Side-chain requirements of a minibinder against a Xanthomonas Hpt domain

The surface covered by the binder, on an Hpt domain-containing protein from Xanthomonas, was largely helical. It ran from a polar patch bearing arginines, across a hydrophobic stretch of leucine and phenylalanine, to a short loop. All structures and binding outcomes described here were computational estimates, and none was measured.

Target sequence: LDMLVNPLPSERLLQAVRRGLARGRYSVAPVGVLDIAASDWDETAALSALNGQQHHLNALRELFLAELPGTRDAVDSALQISDEQALRSHLHRLQASCGFVGAARLAGAVRLLRGDPHSRTARTQFHAAVAALLH

Starting binder, 77 residues: SDYLDAVDEFLRMLLKLADPETAKLLREGRRILAKERPTEADYEELIRLIDRISARMPGVSEKAFENAKRNVREDAQ

Predicted structure:
């Protein structure tokens, strides 16, 4: 569902990796792989979902940022008490809103956390992505 | 369900952008989404509501609304 209003940002990354592997066995990644790491905000994808309406995007991002600390706390609470259903619901909703407002780095961190909720790396990346937006 | 949670979040965010008449449709859709056990008629009504909302909100892309309907249909199966 995180693709509801946002194209998959990793499609271009996967195509680049496939081209690099086809060229040889050396471990050098394609030049563009590091440069296409998810940004805090993906302006192009978010505006596309809103047919270019910048003021709509501004309004949705304001709402998203106002709610983000509470959402972070709800995710942390669900992890701490092992409430798998609450965690799943919070992360699915957050993934959808990230896609809509273009919070690409946080969307990636949410995907990692959904796939492995007990990973220290996933939790650290989740908190770092939230902090970057709230600075 | 996961599918319906995502649709509900989408409609909730659209409330920020909607005029009062469109907001009525959004809230009705969210009422259906809040049901513990939606019926087949509920799913059909939700699809019709999303189409009506789409027609009233040209500032949101058709792809976004089509994705929302796809999630409703996935949950119905």
């Amino acid at each position: 569902l995180d693709m509801l209003v946002n194209p998959l940002p990793s499609e271009r990354l996967l195509q680049a990796v496939r081209r690099g592997l086809a060229r040889g066995r050396y471990s050098v990644a394609p030049v563009g792989v590091l440069d296409i790491a998810a940004s805090d905000w993906d302006e192009t994808a978010a505006l596309s979902a809103l047919n270019g309406q910048q003021h709509h995007l501004n309004a949705l991002r304001e709402l998203f940022l106002a709610e983000l600390p509470g959402t972070r706390d709800a995710v942390d609470s669900a992890l701490q008490i092992s409430d798998e259903q609450a965690l799943r619901s919070h992360l699915h909703r957050l993934q959808a809103s990230c896609g809509f407002v273009g919070a690409a780095r946080l969307a990636g961190a949410v995907r990692l956390l959904r796939g492995d909720p007990h990973s220290r790396t996933a939790r650290t990346q989740f908190h770092a992505a939230v902090a970057a937006l709230l600075h | 369900s996961d599918y319906l949670d995502a649709v509900d979040e989408f409609l909730r965010m659209l409330l920020k952008l909607a005029d009062p008449e469109t907001a009525k449709l959004l809230r009705e859709g969210r009422r259906i989404l809040a049901k513990e056990r939606p019926t087949e008629a509920d799913y059909e009504e939700l699809i019709r509501l999303i189409d009506r909302i789409s027609a009233r909100m040209p500032g949101v892309s058709e792809k976004a609304f089509e994705n929302a309907k796809r999630n409703v249909r996935e949950d119905a199966q």

The binder's first helix supplied most of the starting interface. Its Asp5, Asp8 and Glu9 surrounded target Arg93, while its Phe10, Met13, Leu14 and Leu17 covered the region around target Leu60 and Phe100. A binder loop carrying Pro58 and Ser61 met target Asn51 and Ala49. Each design was compared with the best one up to that point, called the baseline.

The first design had glycine in place of Asp8, in the first helix, and was far less likely to bind, by the model. The aspartate had lain against target Arg93 in a salt bridge, whereas glycine made no lasting contact. Binder Asp5 also lost its bonds to target Ser89 and Arg93, and new polar contacts elsewhere apparently did not compensate.

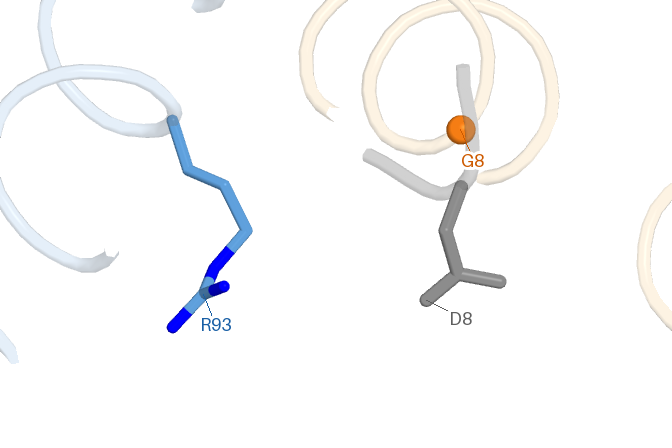
Glycine (orange) in place of binder Asp8 (gray), with target Arg93 in blue. The close-ups each come from a single predicted structure, whose polar contacts are dashed; the text goes by what most predictions agree on, which may be fewer bonds.

Leucine in place of Val60, in the binder loop, made the modelled interaction much weaker. Valine had only grazed target Ala49, Leu50 and Asn51. The variant could not be placed reliably on the target, so crowding by the longer side chain was only a possible explanation.

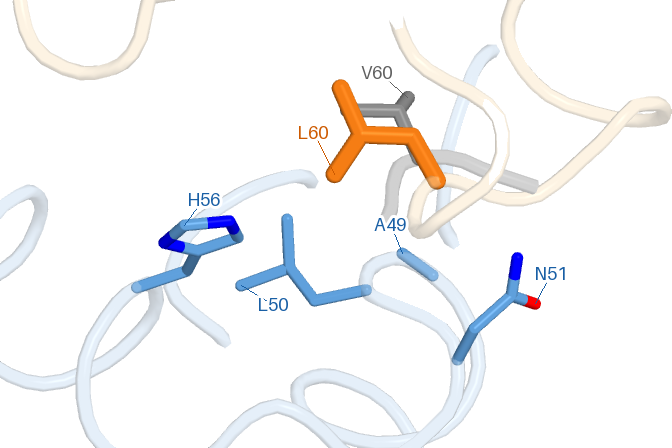
Leucine overlaid on binder Val60, with target Ala49, Leu50, Asn51 and His56.

Methionine in place of Phe10, together with isoleucine in place of Gly59, was expected to hurt. The aromatic ring on the first helix had rested against target Phe100, and methionine did not maintain that contact. In the loop, isoleucine settled against target Gln53 and His56, which glycine had merely brushed. The lost ring packing may have outweighed this gain, although the replacements were not separated.

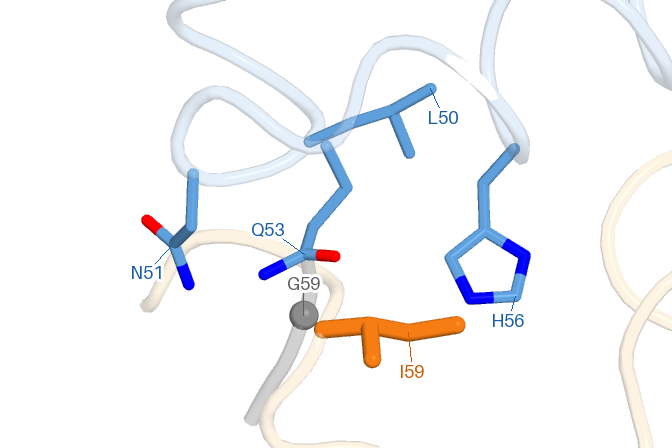
Isoleucine in place of binder Gly59, with target Leu50, Asn51, Gln53 and His56.

With glycine in place of Glu9, the modelled interaction weakened greatly. Glutamate had reached from the first helix to target Arg93, Ala96 and Ser97, forming a salt bridge with the arginine. No dependable arrangement of the complex emerged without it, plausibly because glycine removed both the charge and the packing.

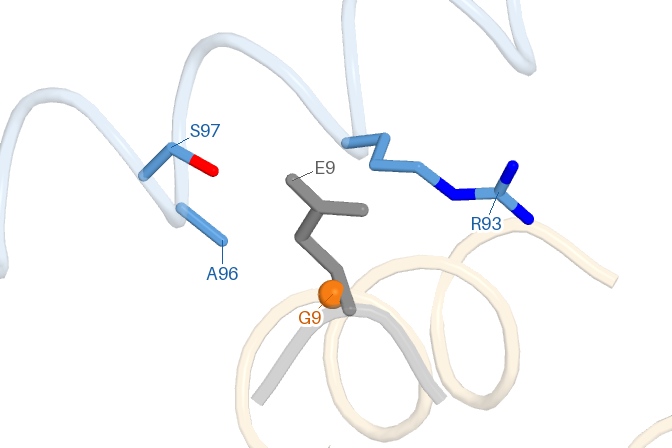
Glycine in place of binder Glu9, with target Arg93, Ala96 and Ser97.

Valine in place of Asn67, in the fourth helix, was expected to hurt severely. Neither residue held a steady contact with the target. Binder Leu14 lost its packing against target Phe100, but the contacts did not show why this followed.

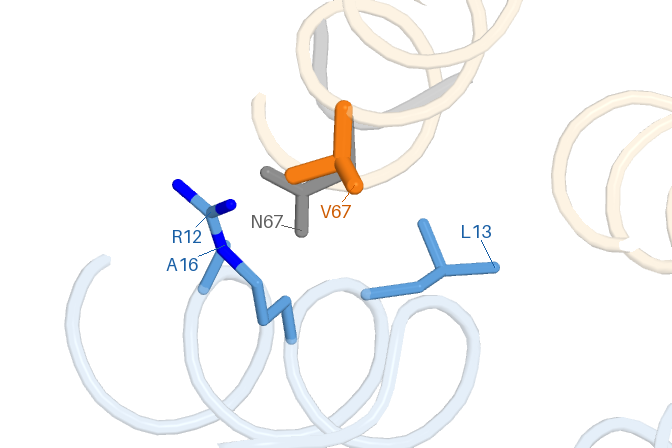
Valine and the original binder Asn67 overlaid, with target Arg12, Leu13 and Ala16.

Alanine in place of Leu33, in the second helix, made the design more likely to bind, by the model. This position had no persistent target contact before or after, so the interface offered no explanation. The design became the baseline, and Ala33 was carried forward.

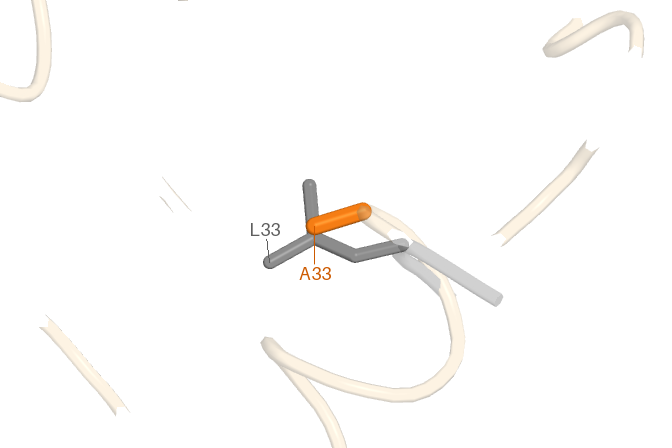
Alanine in place of binder Leu33, with no target residue near enough to be drawn.

The next design combined lysine in place of Ala6 with phenylalanine in place of Leu14, both in the first helix, and its modelled interaction was much weaker. Lysine, like alanine, only skimmed target His92 and Ala96. Phenylalanine kept the contact with target Phe100 and extended to Leu50 and Leu60. Wider hydrophobic contact thus did not ensure a better prediction, though either replacement could have been responsible.

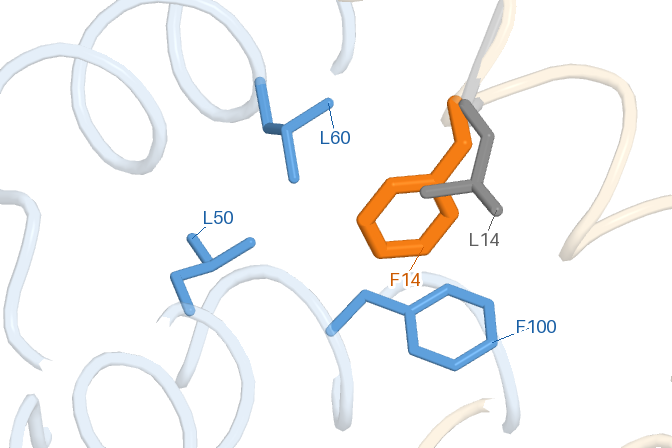
Phenylalanine in place of binder Leu14, with target Leu50, Leu60 and Phe100.

Serine in place of Ala6, together with proline in place of Ala64, was expected to help. Serine remained at the fringe of target His92 and Ala96. In the fourth helix, where alanine had scarcely reached target Ala49, proline packed against both Ala49 and Phe100, and binder Val60 now also met that phenylalanine. Closer seating of this region was a plausible cause, but neither replacement was tested alone. Both joined Ala33 in the new baseline.

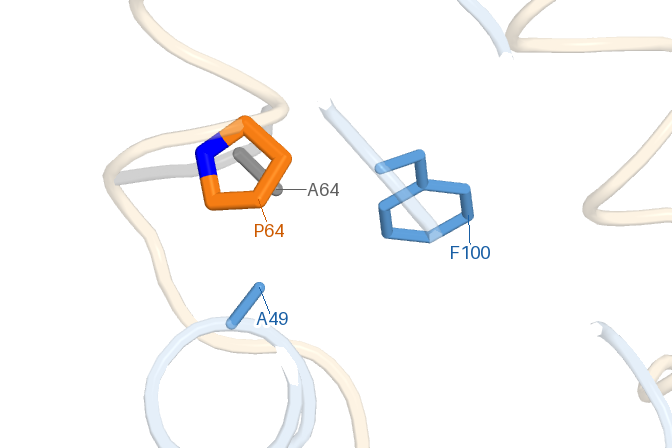
Proline in place of binder Ala64, with target Ala49 and Phe100.

Phenylalanine in place of Ser6 and glutamine in place of Leu17 left the binder far less likely to bind, by the model. The new ring lay against target Gln95 and Ala96. Further along the helix, glutamine hardly reached target His56 and Leu60, where leucine had packed, and binder Lys16 moved from target Ala59 and Leu60 to Leu63. A polar amide probably suited this hydrophobic site poorly, although its share of the loss was unknown.

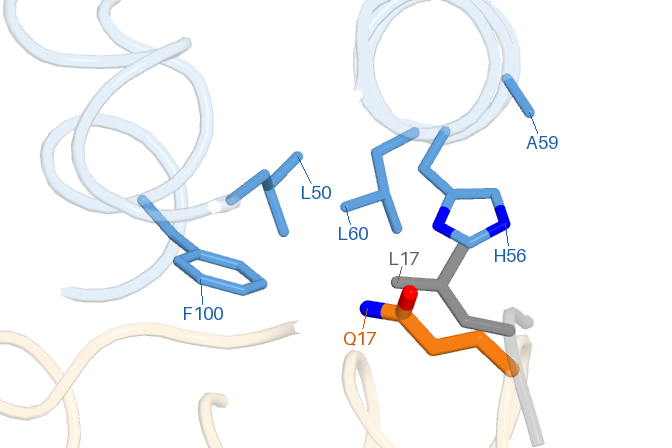
Glutamine in place of binder Leu17, with target Leu50, His56, Ala59, Leu60 and Phe100.

With asparagine in place of Phe10 and proline in place of Arg12, the modelled interaction became much weaker. The original residues had provided packing against target Phe100 and a salt bridge to target Glu67, respectively, and the variant had no reliable bound position. Loss of either contact could have contributed, as could distortion of the first helix by proline, which cannot donate a backbone hydrogen bond.

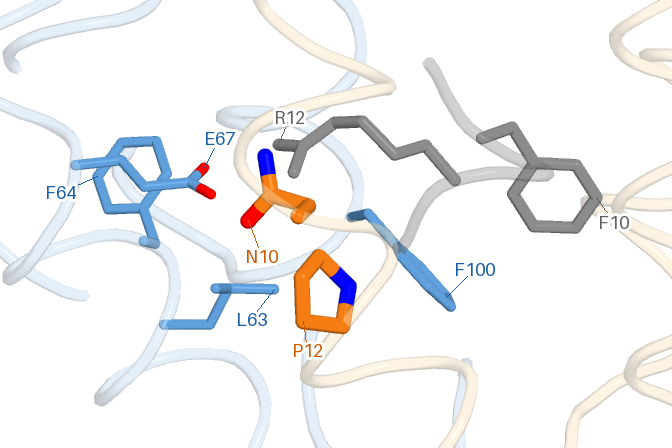
Asparagine and proline overlaid on binder Phe10 and Arg12, with target Leu63, Phe64, Glu67 and Phe100.

Asparagine in place of Asp8 was expected to hurt greatly. Although similar in size, the neutral amide did not hold target Arg93. Binder Asp5 also lost its packing and salt bridge with that arginine, and binder Glu9 its packing. Taken with the glycine result, this suggested that the charge at position 8 helped organize the whole acidic cluster.

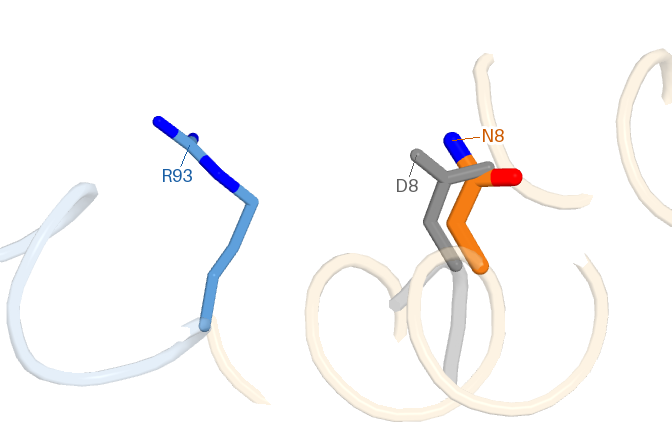
Asparagine in place of binder Asp8, with target Arg93.

A design with phenylalanine in place of Ser6 and tyrosine in place of Val60 was, by the model, much less likely to bind. Phenylalanine again met target Gln95 and Ala96. Tyrosine exchanged valine's contact with target Phe100 for packing against Leu50, Gln53 and His56, with a hydrogen bond to the histidine, while binder Pro58 lost its backbone bond to target Asn51. The loop may have been disturbed, but a cost from Phe6 could not be excluded.

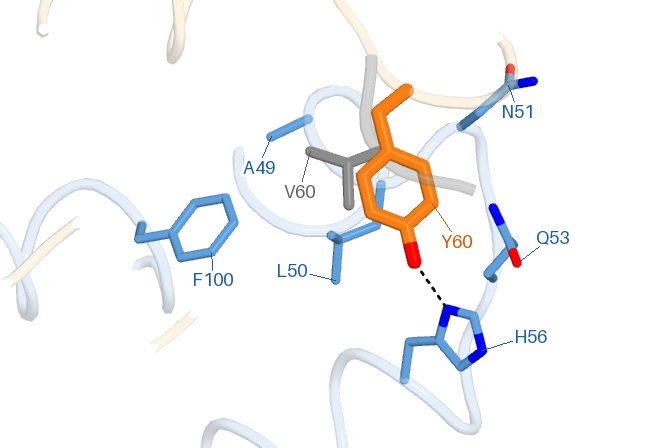
Tyrosine in place of binder Val60, with target residues including Leu50, Gln53, His56 and Phe100.

Leucine in place of Val60, now on the baseline containing Pro64, weakened the modelled interaction sharply. Leucine leaned on target Leu50 rather than Phe100. New backbone hydrogen bonds formed to target Asn51 and Gln53, but the bonds from binder Pro58 to Asn51 and from the binder Ser61 side chain to target Ala49 disappeared. All the variants at position 60 were consistent with a loop that accommodated valine better than anything larger.

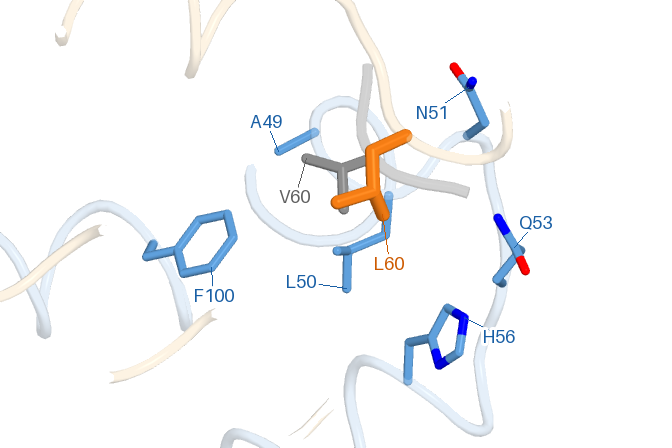
Leucine in place of binder Val60, with target residues including Ala49, Leu50, Asn51 and Phe100.

With leucine in place of Glu9, the model judged binding far less likely. Glutamate had rested against target Arg93 and Ala96 and paired with the arginine's charge, whereas the variant yielded no trustworthy complex. Hydrophobic bulk apparently could not substitute for the carboxylate.

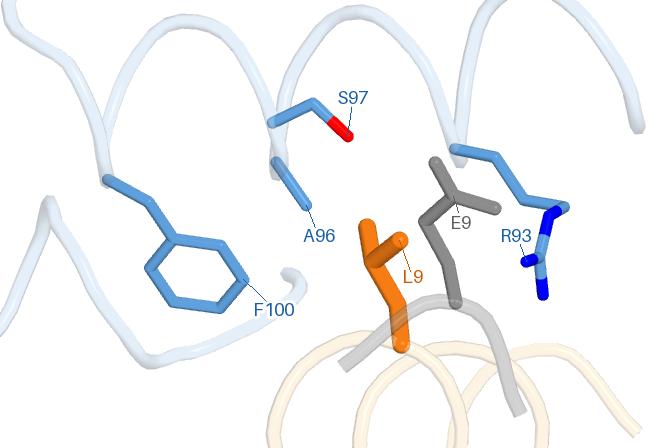
Leucine in place of binder Glu9, with target Arg93, Ala96, Ser97 and Phe100.

Histidine in place of Arg12 left the modelled interaction about the same. The salt bridge to target Glu67 gave way to a hydrogen bond and packing with the same residue, and binder Lys16 gained contact with target Leu63. A different polar partner therefore seemed adequate, but the replacement was not carried forward.

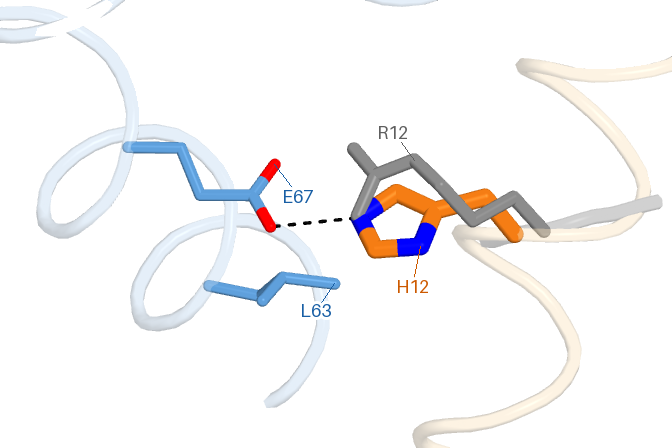
Histidine in place of binder Arg12, with target Leu63 and Glu67.

Glycines in place of both Asp2 and Leu17 were expected to hurt badly. Aspartate had formed a salt bridge with target Arg88 and a hydrogen bond with His92, while leucine had covered target His56 and Leu60. Neither glycine kept a stable contact, and the binder shifted on the target, perhaps because both ends of its first helix had been released.

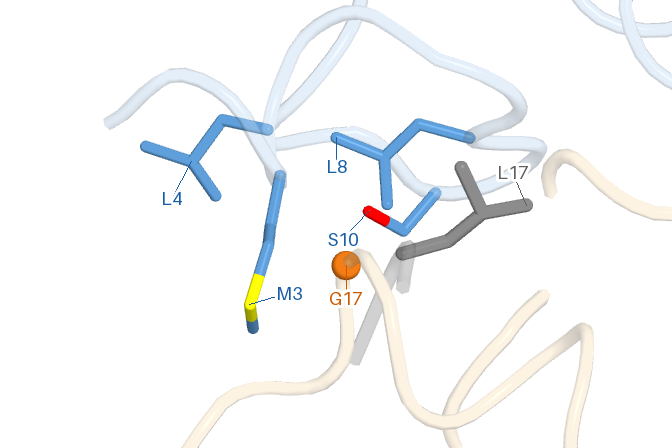
Glycine and the original binder Leu17 overlaid, with target Met3, Leu4, Leu8 and Ser10.

Aspartate in place of Glu9 gave a much weaker modelled interaction. The shorter acid still touched target Arg93 and formed hydrogen bonds to Ser97, but it lost the salt bridge and the contact with target Ala96. Alongside the glycine and leucine results, this implied that position 9 needed both negative charge and sufficient reach.

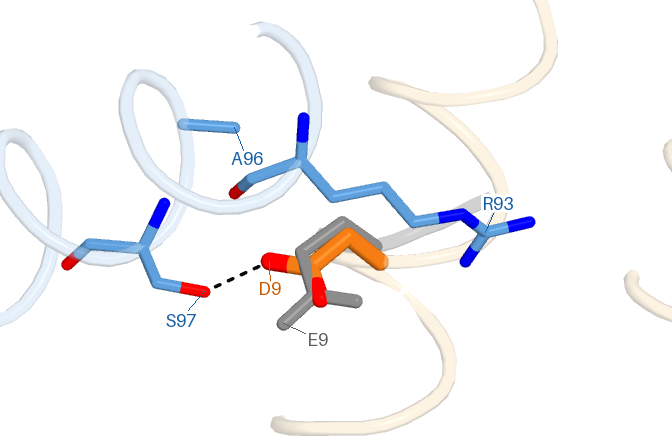
Aspartate in place of binder Glu9, with target Arg93, Ala96 and Ser97.

With isoleucine in place of Lys16, in the first helix, the design was about as likely to bind as the baseline, by the model. Isoleucine preserved the packing against target Ala59 and Leu60 and added Leu63, suggesting that lysine had served mainly through its hydrocarbon portion. The baseline kept lysine.

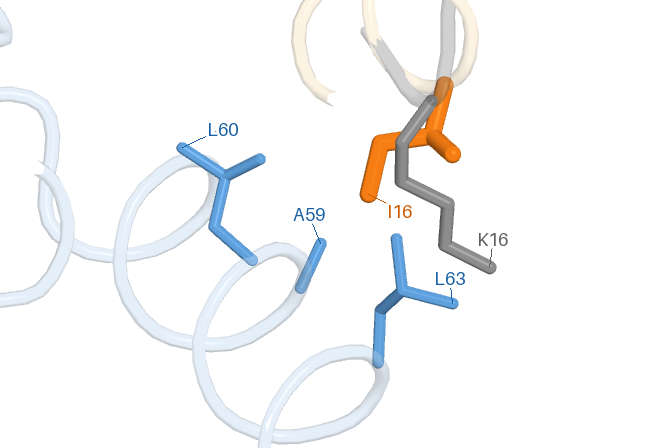
Isoleucine in place of binder Lys16, with target Ala59, Leu60 and Leu63.

Tryptophan in place of Asp5, combined with asparagine in place of Pro58, was expected to hurt greatly. Aspartate had bonded to target Ser89 and Arg93, and the proline backbone to target Asn51. The variant could not be positioned with confidence, which might have reflected a bulky ring in the acidic cluster, a more flexible loop, or both.

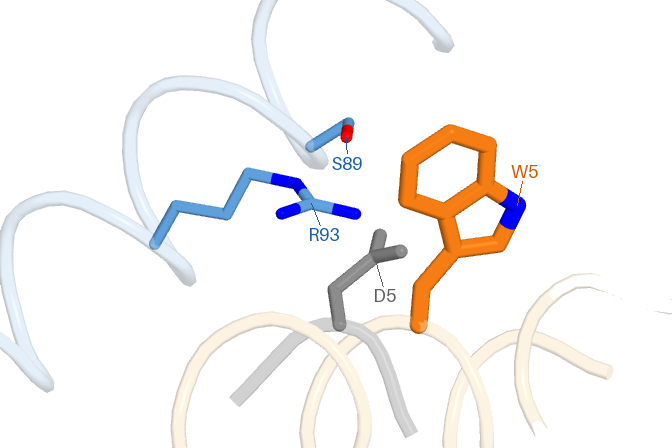
Tryptophan overlaid on binder Asp5, with target Ser89 and Arg93.

The best design overall carried serine in place of Ala6, alanine in place of Leu33 and proline in place of Ala64. By the model, it was far more likely to bind than the starting design, and its interface was predicted with confidence.

Final binder: SDYLDSVDEFLRMLLKLADPETAKLLREGRRIAAKERPTEADYEELIRLIDRISARMPGVSEKPFENAKRNVREDAQ

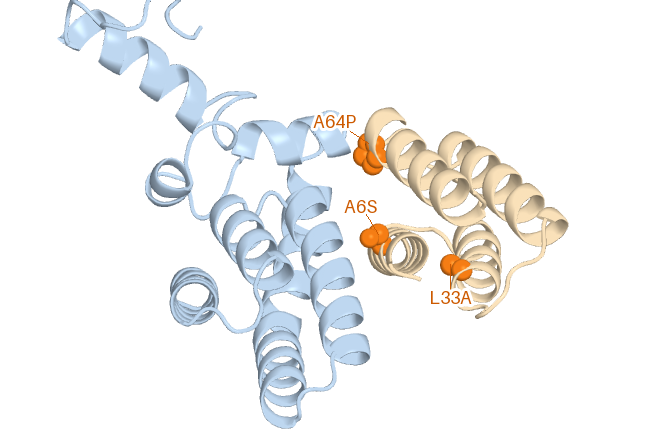
The final complex, with the target in pale blue, the binder in pale orange and the side chains of binder Ser6, Ala33 and Pro64 as orange spheres.

Taken together, the predictions favored a first helix that presented acids to the target's arginines. The clearest requirements were aspartate at binder position 8 and glutamate at position 9, both paired with target Arg93. Binder Asp2 and Asp5 extended this network, and binder Phe10, Met13, Leu14 and Leu17 provided hydrophobic cover around target Leu60 and Phe100, although none of these was replaced alone. There was more latitude at binder position 12, where arginine or histidine could meet target Glu67, and at position 16, where lysine or isoleucine supplied packing.

Beyond that helix, the predictions favored a compact valine at binder position 60 and proline at 64, the latter tested only with Ser6, both lying against target Phe100. They also preferred binder Ala33 and Asn67, for reasons the contacts did not reveal. The changes they most clearly disfavored at the interface were removing the charge at position 8 or 9, shortening Glu9 and enlarging Val60. Paired replacements gave more tentative grounds for avoiding bulky residues at position 6, loss of the aromatic ring at 10, and polar or very small residues at 17.